# Side-chain recognition between a minibinder and a DUF3240 protein

A protein surface where strands lie beside a helix poses a mixed chemical problem: a partner must cover nonpolar side chains while replacing the hydrogen bonds that nearby polar groups made with water. The target here, a DUF3240 domain-containing protein from Betaproteobacteria, presented such a surface to a 73-residue minibinder.

Target sequence: MPDDSPAPGLVLLTLVVPVDLEEALSDLLLRAPDLAGFTVVAAEGHGTSVALVEPAERVRGYARRVYVQTVAQRARADALLAAIRAALPHANLYFWMTPVLAGGRLA

Starting binder: SRELVKEMSVEVTPLEQDNGENPYVVTLRVTLKSGNEARQKQELTVDEFEKADMDDVVDYQLAMAIFSLAKVN

Co-folded model of the target and the binder:
Amino acid sequence: MPDDSPAPGLVLLTLVVPVDLEEALSDLLLRAPDLAGFTVVAAEGHGTSVALVEPAERVRGYARRVYVQTVAQRARADALLAAIRAALPHANLYFWMTPVLAGGRLA
Amino acid sequence: SRELVKEMSVEVTPLEQDNGENPYVVTLRVTLKSGNEARQKQELTVDEFEKADMDDVVDYQLAMAIFSLAKVN
């Protein structure tokens, strides 16, 4: 029955991570087999895009979120999510995936 | 591309592993002229690192960082 399914494609996996867990997540990703790389984007931008909501965030002086992004085949992204859930079972993480139609080095 | 970059730095560190072959982690830190910041990390095996053109590695990392910044904004 699985032979009728289209092959999974590339996805961009995005995780929204409390800064306190960034290093742990990064270490997990670096040690995951066959991961090509990932990008950490600071949520601390200019302007008003990030509000200080919790009292601990106000003590630190800014909202403490980062985005972690990696491009992977869908099955690998699913495996990464499972590994993250196993390693950080109580972490307040958000995720979503978006399709990537194609990617790679052009030259 | 590099015209969008205010500043960037690249750090190369080994990733310790038990079996004696430690890949290298290449970390690009970039700040764009817009003020947005990103870090891109990529693992290279020892063989890949020894053969790498580091300008190509950095150009790839910069492209991925800019891509990620566009997706967040």

Every structure and effect described here was computed, and none was measured.

In the starting model, the binder's third strand paired with the target strand carrying Phe38 and Val40. Its second helix lay against target Leu12, Thr39 and Val41, and its first two strands met the target helix around Leu30. Each round altered the running best and was compared with it.

1. The first round changed binder phenylalanine 67 to lysine in the second helix, where the ring had rested on target Leu12. The variant was predicted to bind far worse. It could not be placed reliably on the target, so its contacts were unknown, but a charged amine was probably a poor substitute for a ring against leucine.

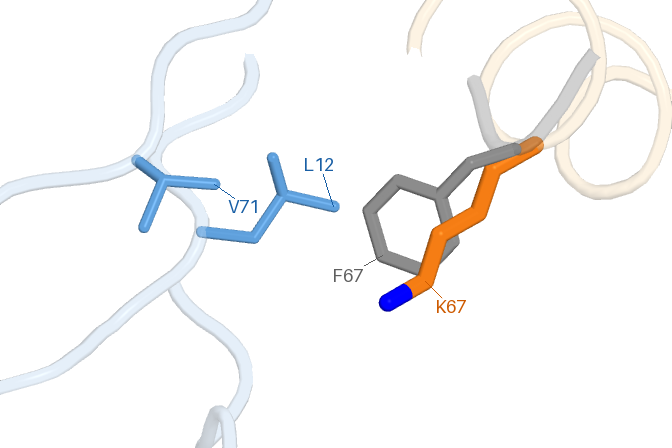
Binder phenylalanine 67 to lysine beside target Leu12 and Val71, with the old side chain gray, the new one orange and target residues blue. Throughout, dashed lines are the polar contacts of just the one model drawn; a bond that most other predictions lack is treated as absent in the text.

2. Binder serine 68, which lay against target Thr39 and hydrogen-bonded to target Gln69, was changed to asparagine. This came out far behind in the prediction, with no dependable binding arrangement. The amide may have been unable to reproduce the geometry of the serine hydroxyl.

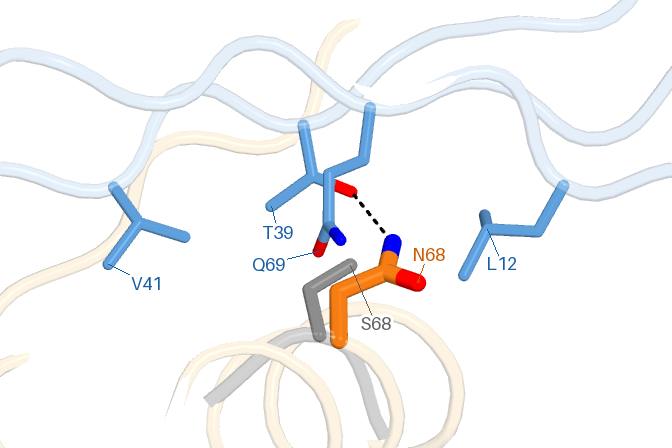
Binder serine 68 to asparagine, with target Leu12, Thr39, Val41 and Gln69.

3. In the third strand, binder arginine 39 was changed to glutamate. The arginine had formed a salt bridge with target Glu22 and met target Val40 through both packing and backbone pairing. The change was expected to reduce affinity sharply. Although the variant's placement was uncertain, exchanging an attraction to Glu22 for a repulsion was a plausible cause.

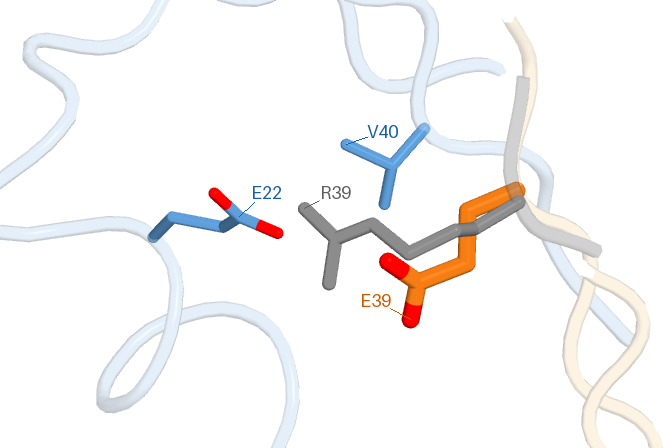
Binder arginine 39 to glutamate, overlaid on the earlier design's pose, near target Glu22 and Val40.

4. This round changed binder glutamate 37 to tyrosine and arginine 39 to tyrosine. The glutamate had only grazed target Val41 and Ala42, while the arginine engaged target Glu22 and Val40. The pair was predicted to bind worse, and no trustworthy complex emerged. Loss of the salt bridge would fit this round and the previous one, though Tyr37 may have contributed.

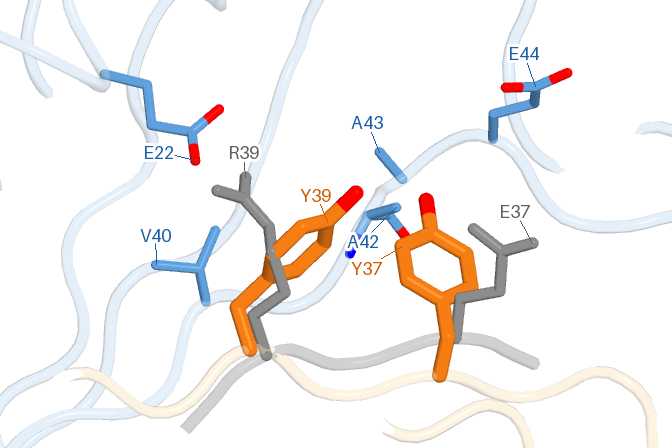
Binder arginine 39 to tyrosine and glutamate 37 to tyrosine, overlaid on the earlier pose, near target Glu22, Val40, Ala42 and Glu44.

5. Binder glutamine 40, lying across target Phe38 and Thr39, was changed to valine. The prediction put this variant far behind and left its position unresolved. Valine generally suits strands, but it may have lacked the reach or the polar tip needed here.

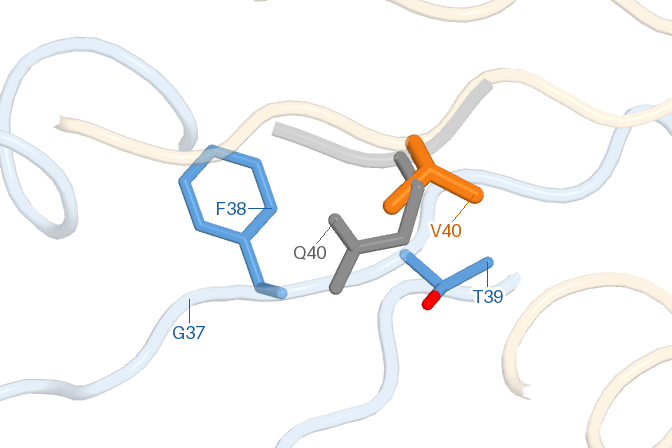
Binder glutamine 40 to valine, with target Gly37, Phe38 and Thr39.

6. Farther along that strand, binder glutamate 43 was changed to lysine. The glutamate had made only glancing contact with target Leu30. The change was expected to enhance affinity greatly and entered the running best. Lys43 lay against target Leu30, hydrogen-bonded to the backbone of target Leu30 and Ala32, and paired its own backbone with target Ala36. Binder Gln40 also gained a hydrogen bond to the backbone of target Phe38. Helix ends like this one expose carbonyl oxygens, which probably welcomed an ammonium group more than a carboxylate.

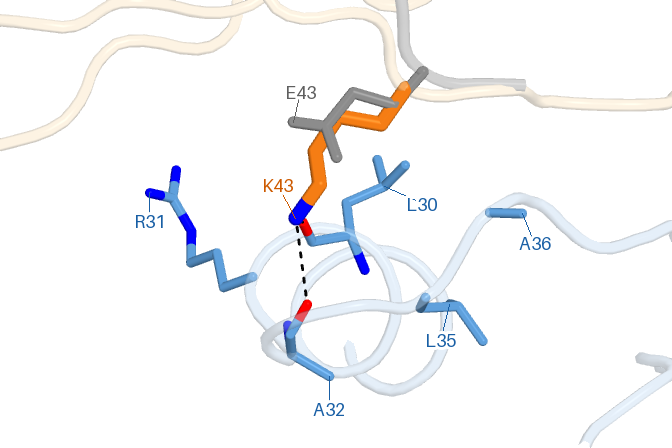
Binder glutamate 43 to lysine, with target Leu30, Ala32, Leu35 and Ala36.

7. Binder proline 23, in the second strand and without a stable target contact, was changed to isoleucine, and binder lysine 71, resting on target Leu12, to asparagine. The combination came out ahead in the prediction, and both changes were kept. Ile23 brushed target Leu30, and Asn71 hydrogen-bonded to target Gln69. Binder Gln17 and Asp18 gained contacts around target Arg31, while binder Glu16 lost its bond there and binder Ser68 lost its packing against target Gln69. Either the new hydrogen bonding or a more regular strand without proline could have been responsible.

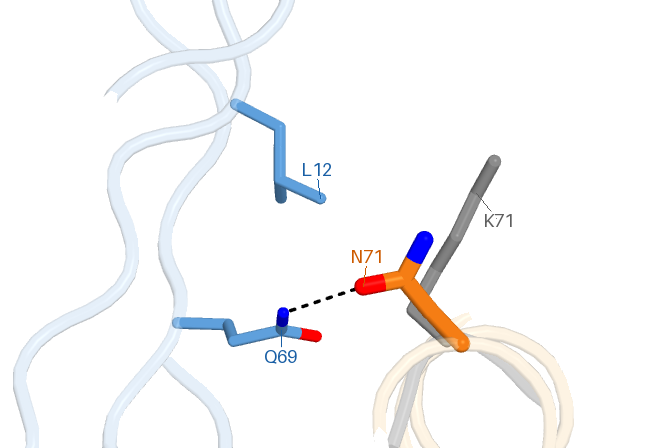
Binder lysine 71 to asparagine, with target Leu12 and Gln69.

8. Next came binder glutamate 37 to lysine and lysine 43 to asparagine. Glu37 had paired with the backbone of target Ala42, and Lys43 had bonded to the backbone of target Leu29, Leu30, Ala32 and Leu35. Together the changes were expected to hurt. Lys37 only skimmed the target strand, while Asn43 kept the bonds to target Leu30 and Leu35 but lost those to Leu29 and Ala32, along with the lysine's packing. A shorter, neutral side chain probably served this pocket less well, but the two effects could not be separated.

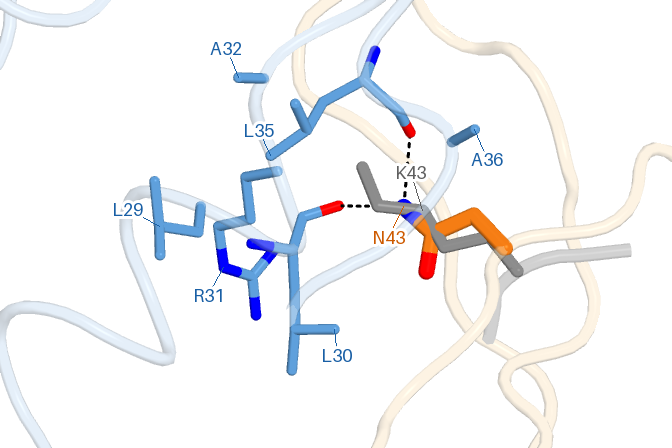
Binder lysine 43 to asparagine, with target Leu29, Leu30, Ala32 and Leu35.

9. Binder alanine 38, in light contact with target Thr39, Val40 and Val41, was changed to lysine. The result was predicted to bind much worse. Lys38 settled against target Val41, but binder Leu69 lost its contact with that valine and binder Asn71 lost its bond to target Gln69. The longer side chain seemed to compete with the binder's own helix.

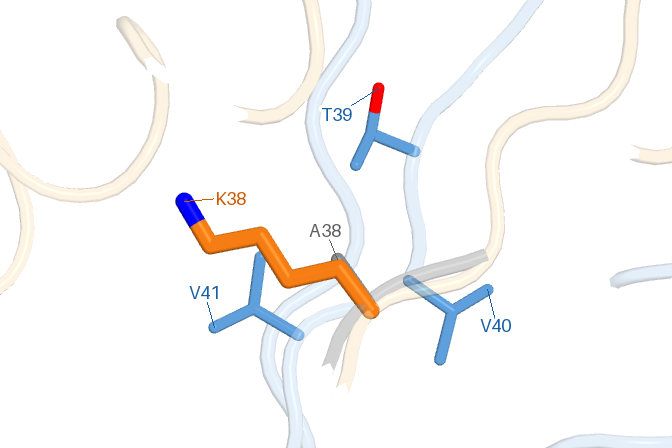
Binder alanine 38 to lysine, with target Thr39, Val40 and Val41.

10. The same lightly engaged binder alanine 38 was changed to phenylalanine. This was expected to reduce affinity. The ring covered target Val41, and the same helix contacts disappeared, although binder Ser68 now leaned on target Gln69 and binder Asn71 on target Leu12. A similar disturbance from a neutral residue suggested crowding more than charge.

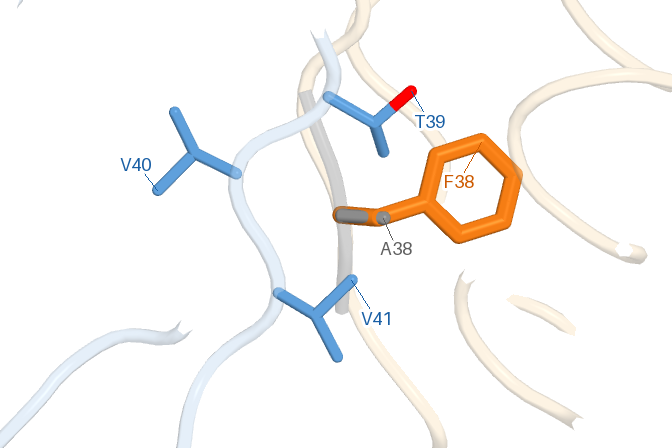
Binder alanine 38 to phenylalanine, with target Thr39, Val40 and Val41.

11. In the second helix, binder aspartate 56, the salt-bridge partner of target Arg105, was changed to leucine. The variant came out behind in the prediction. Leu56 found no lasting target contact, though binder Glu16 regained its bond to target Arg31. The missing charge pair was the likely cost.

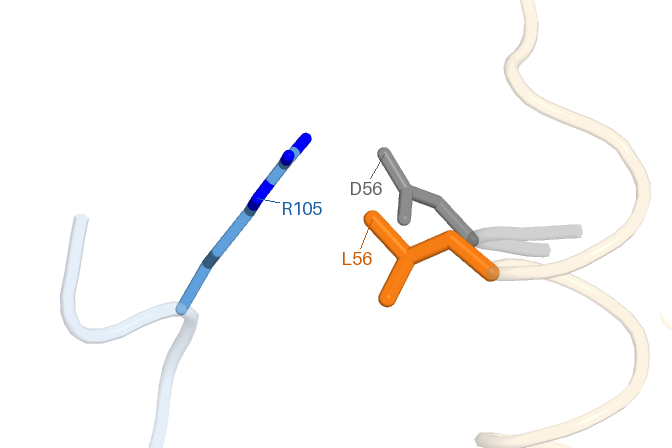
Binder aspartate 56 to leucine, with target Arg105.

12. This round changed binder aspartate 56 to tyrosine and serine 68 to histidine. The aspartate had paired with target Arg105, and the serine with target Thr39 and Gln69. The design was predicted to bind worse. Tyr56 lay against the arginine without a salt bridge, and His68 kept the serine's partners, but binder Phe67 lost target Leu12 and binder Asn71 lost its bond to target Gln69. Lost charge, a disturbed helix face or both may have mattered.

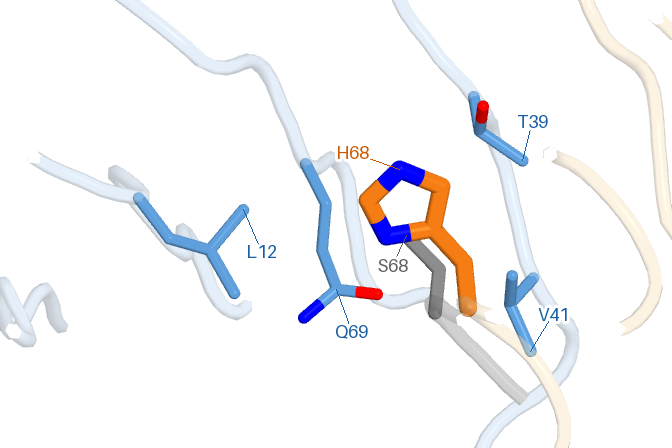
Binder serine 68 to histidine, with target Leu12, Thr39, Val41 and Gln69.

13. Binder aspartate 56, bridged to target Arg105, was changed to glutamate. Predicted affinity stayed about level, and the running best kept aspartate. Glu56 preserved the salt bridge and added packing against the arginine, suggesting that charge mattered more here than length.

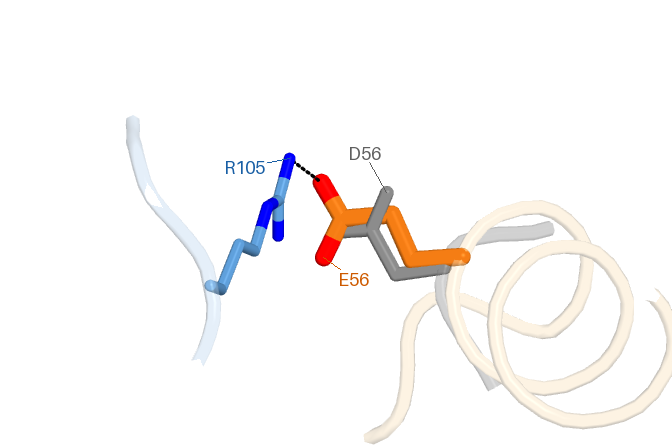
Binder aspartate 56 to glutamate, with target Arg105.

14. Binder alanine 38, at the fringe of target Thr39, Val40 and Val41, was changed to glutamine. The change was expected to hurt substantially. Gln38 met target Val41, and again binder Leu69 lost that valine and binder Asn71 its bond to target Gln69. Crowding fitted all three replacements, though the contacts did not explain why phenylalanine cost least.

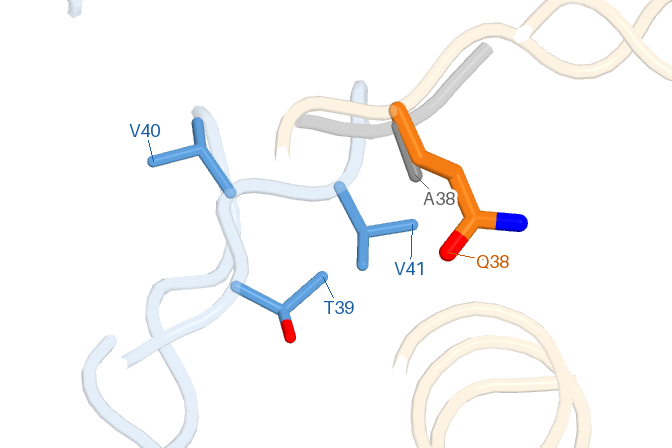
Binder alanine 38 to glutamine, with target Thr39, Val40 and Val41.

15. In the third strand, binder lysine 41 was changed to tyrosine. The lysine had lain over target Leu30 and Phe38 and paired with the latter's backbone. The variant was predicted to bind better and became the running best. Tyr41 kept these contacts, and binder Gln40 gained a hydrogen bond to target Thr39. A broad ring probably covered this nonpolar patch better than a flexible, charged chain.

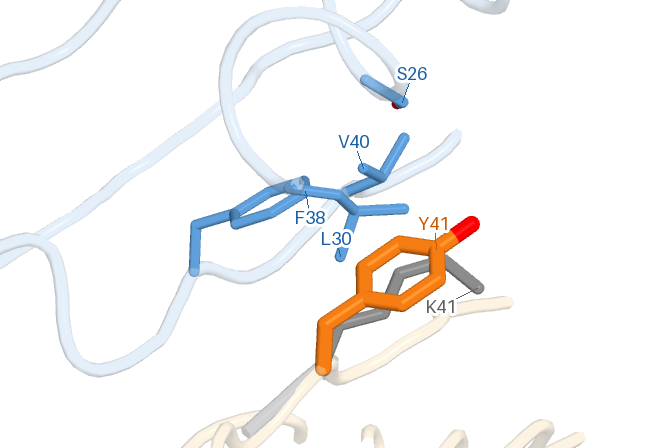
Binder lysine 41 to tyrosine, with target Ser26, Leu30, Phe38 and Val40.

16. Binder glutamine 17, which rested on target Arg31 from the first strand, was changed to glutamate. The prediction was essentially unchanged, so glutamine stayed. Glu17 still touched the arginine, now joined by binder Leu15, but formed no salt bridge, which may explain why the added charge brought no clear benefit.

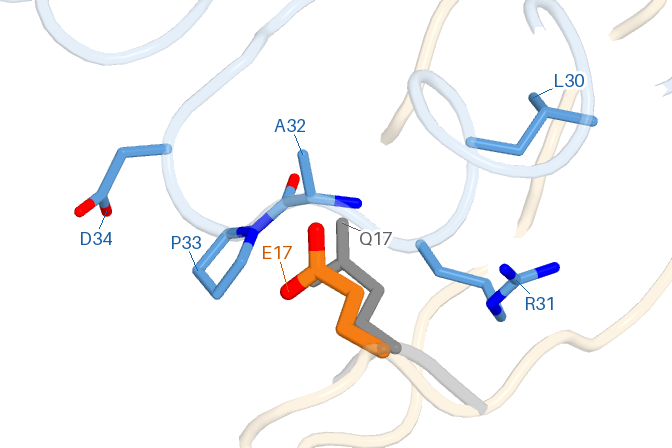
Binder glutamine 17 to glutamate, with target Leu30, Arg31 and Pro33.

17. Binder tyrosine 41, seated on target Leu30 and Phe38, was changed to phenylalanine. The two designs were predicted to bind about equally, and tyrosine was retained. Binder Phe41 kept the same packing and backbone pairing, implying that the hydroxyl contributed little.

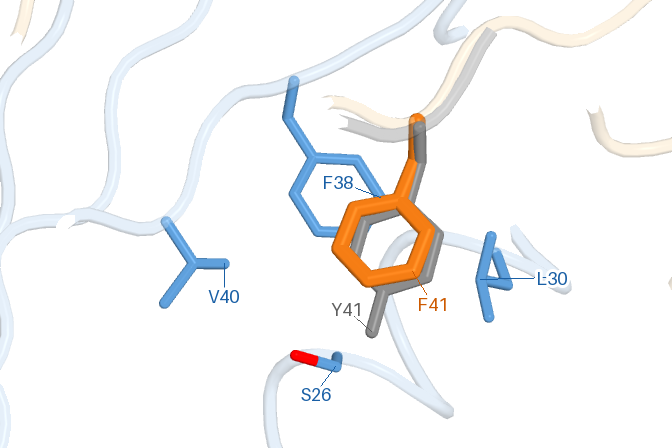
Binder tyrosine 41 to phenylalanine, with target Ser26, Leu30, Phe38 and Val40.

The best design overall came from round 15 and was predicted to bind far better than the start, with a confidently modelled interface. It carried proline 23 to isoleucine, lysine 41 to tyrosine, glutamate 43 to lysine and lysine 71 to asparagine.

Final binder: SRELVKEMSVEVTPLEQDNGENIYVVTLRVTLKSGNEARQYQKLTVDEFEKADMDDVVDYQLAMAIFSLANVN

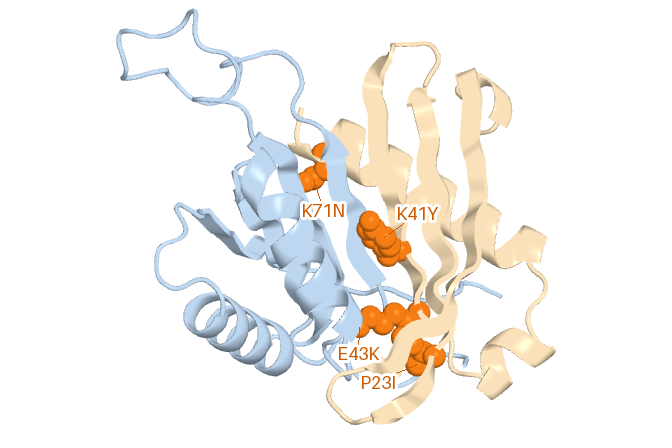
The final complex, with the target pale blue, the binder pale orange and the side chains that differ from the start as orange spheres.

Against this target, the predictions favored a binder strand paired along target Ala36 to Val40, with side chains matched to each patch. On that strand they favored Lys43 for the backbone carbonyls at the end of the target helix, an aromatic ring at position 41 over target Leu30 and Phe38, Gln40 beside target Thr39, and Arg39 opposite target Glu22. On the binder's helix they favored Phe67 against target Leu12, serine at position 68 near target Gln69, and an acid at position 56, whose bridge to target Arg105 appeared in intermediate designs. Binder Ile23 and Asn71 were supported only as a pair.

The predictions disfavored glutamate at binder positions 39 and 43, valine at 40, leucine at 56, lysine at 67 and asparagine at 68. They also favored keeping binder Ala38 small, since every larger residue tried there gained its own contact while the neighboring helix lost others.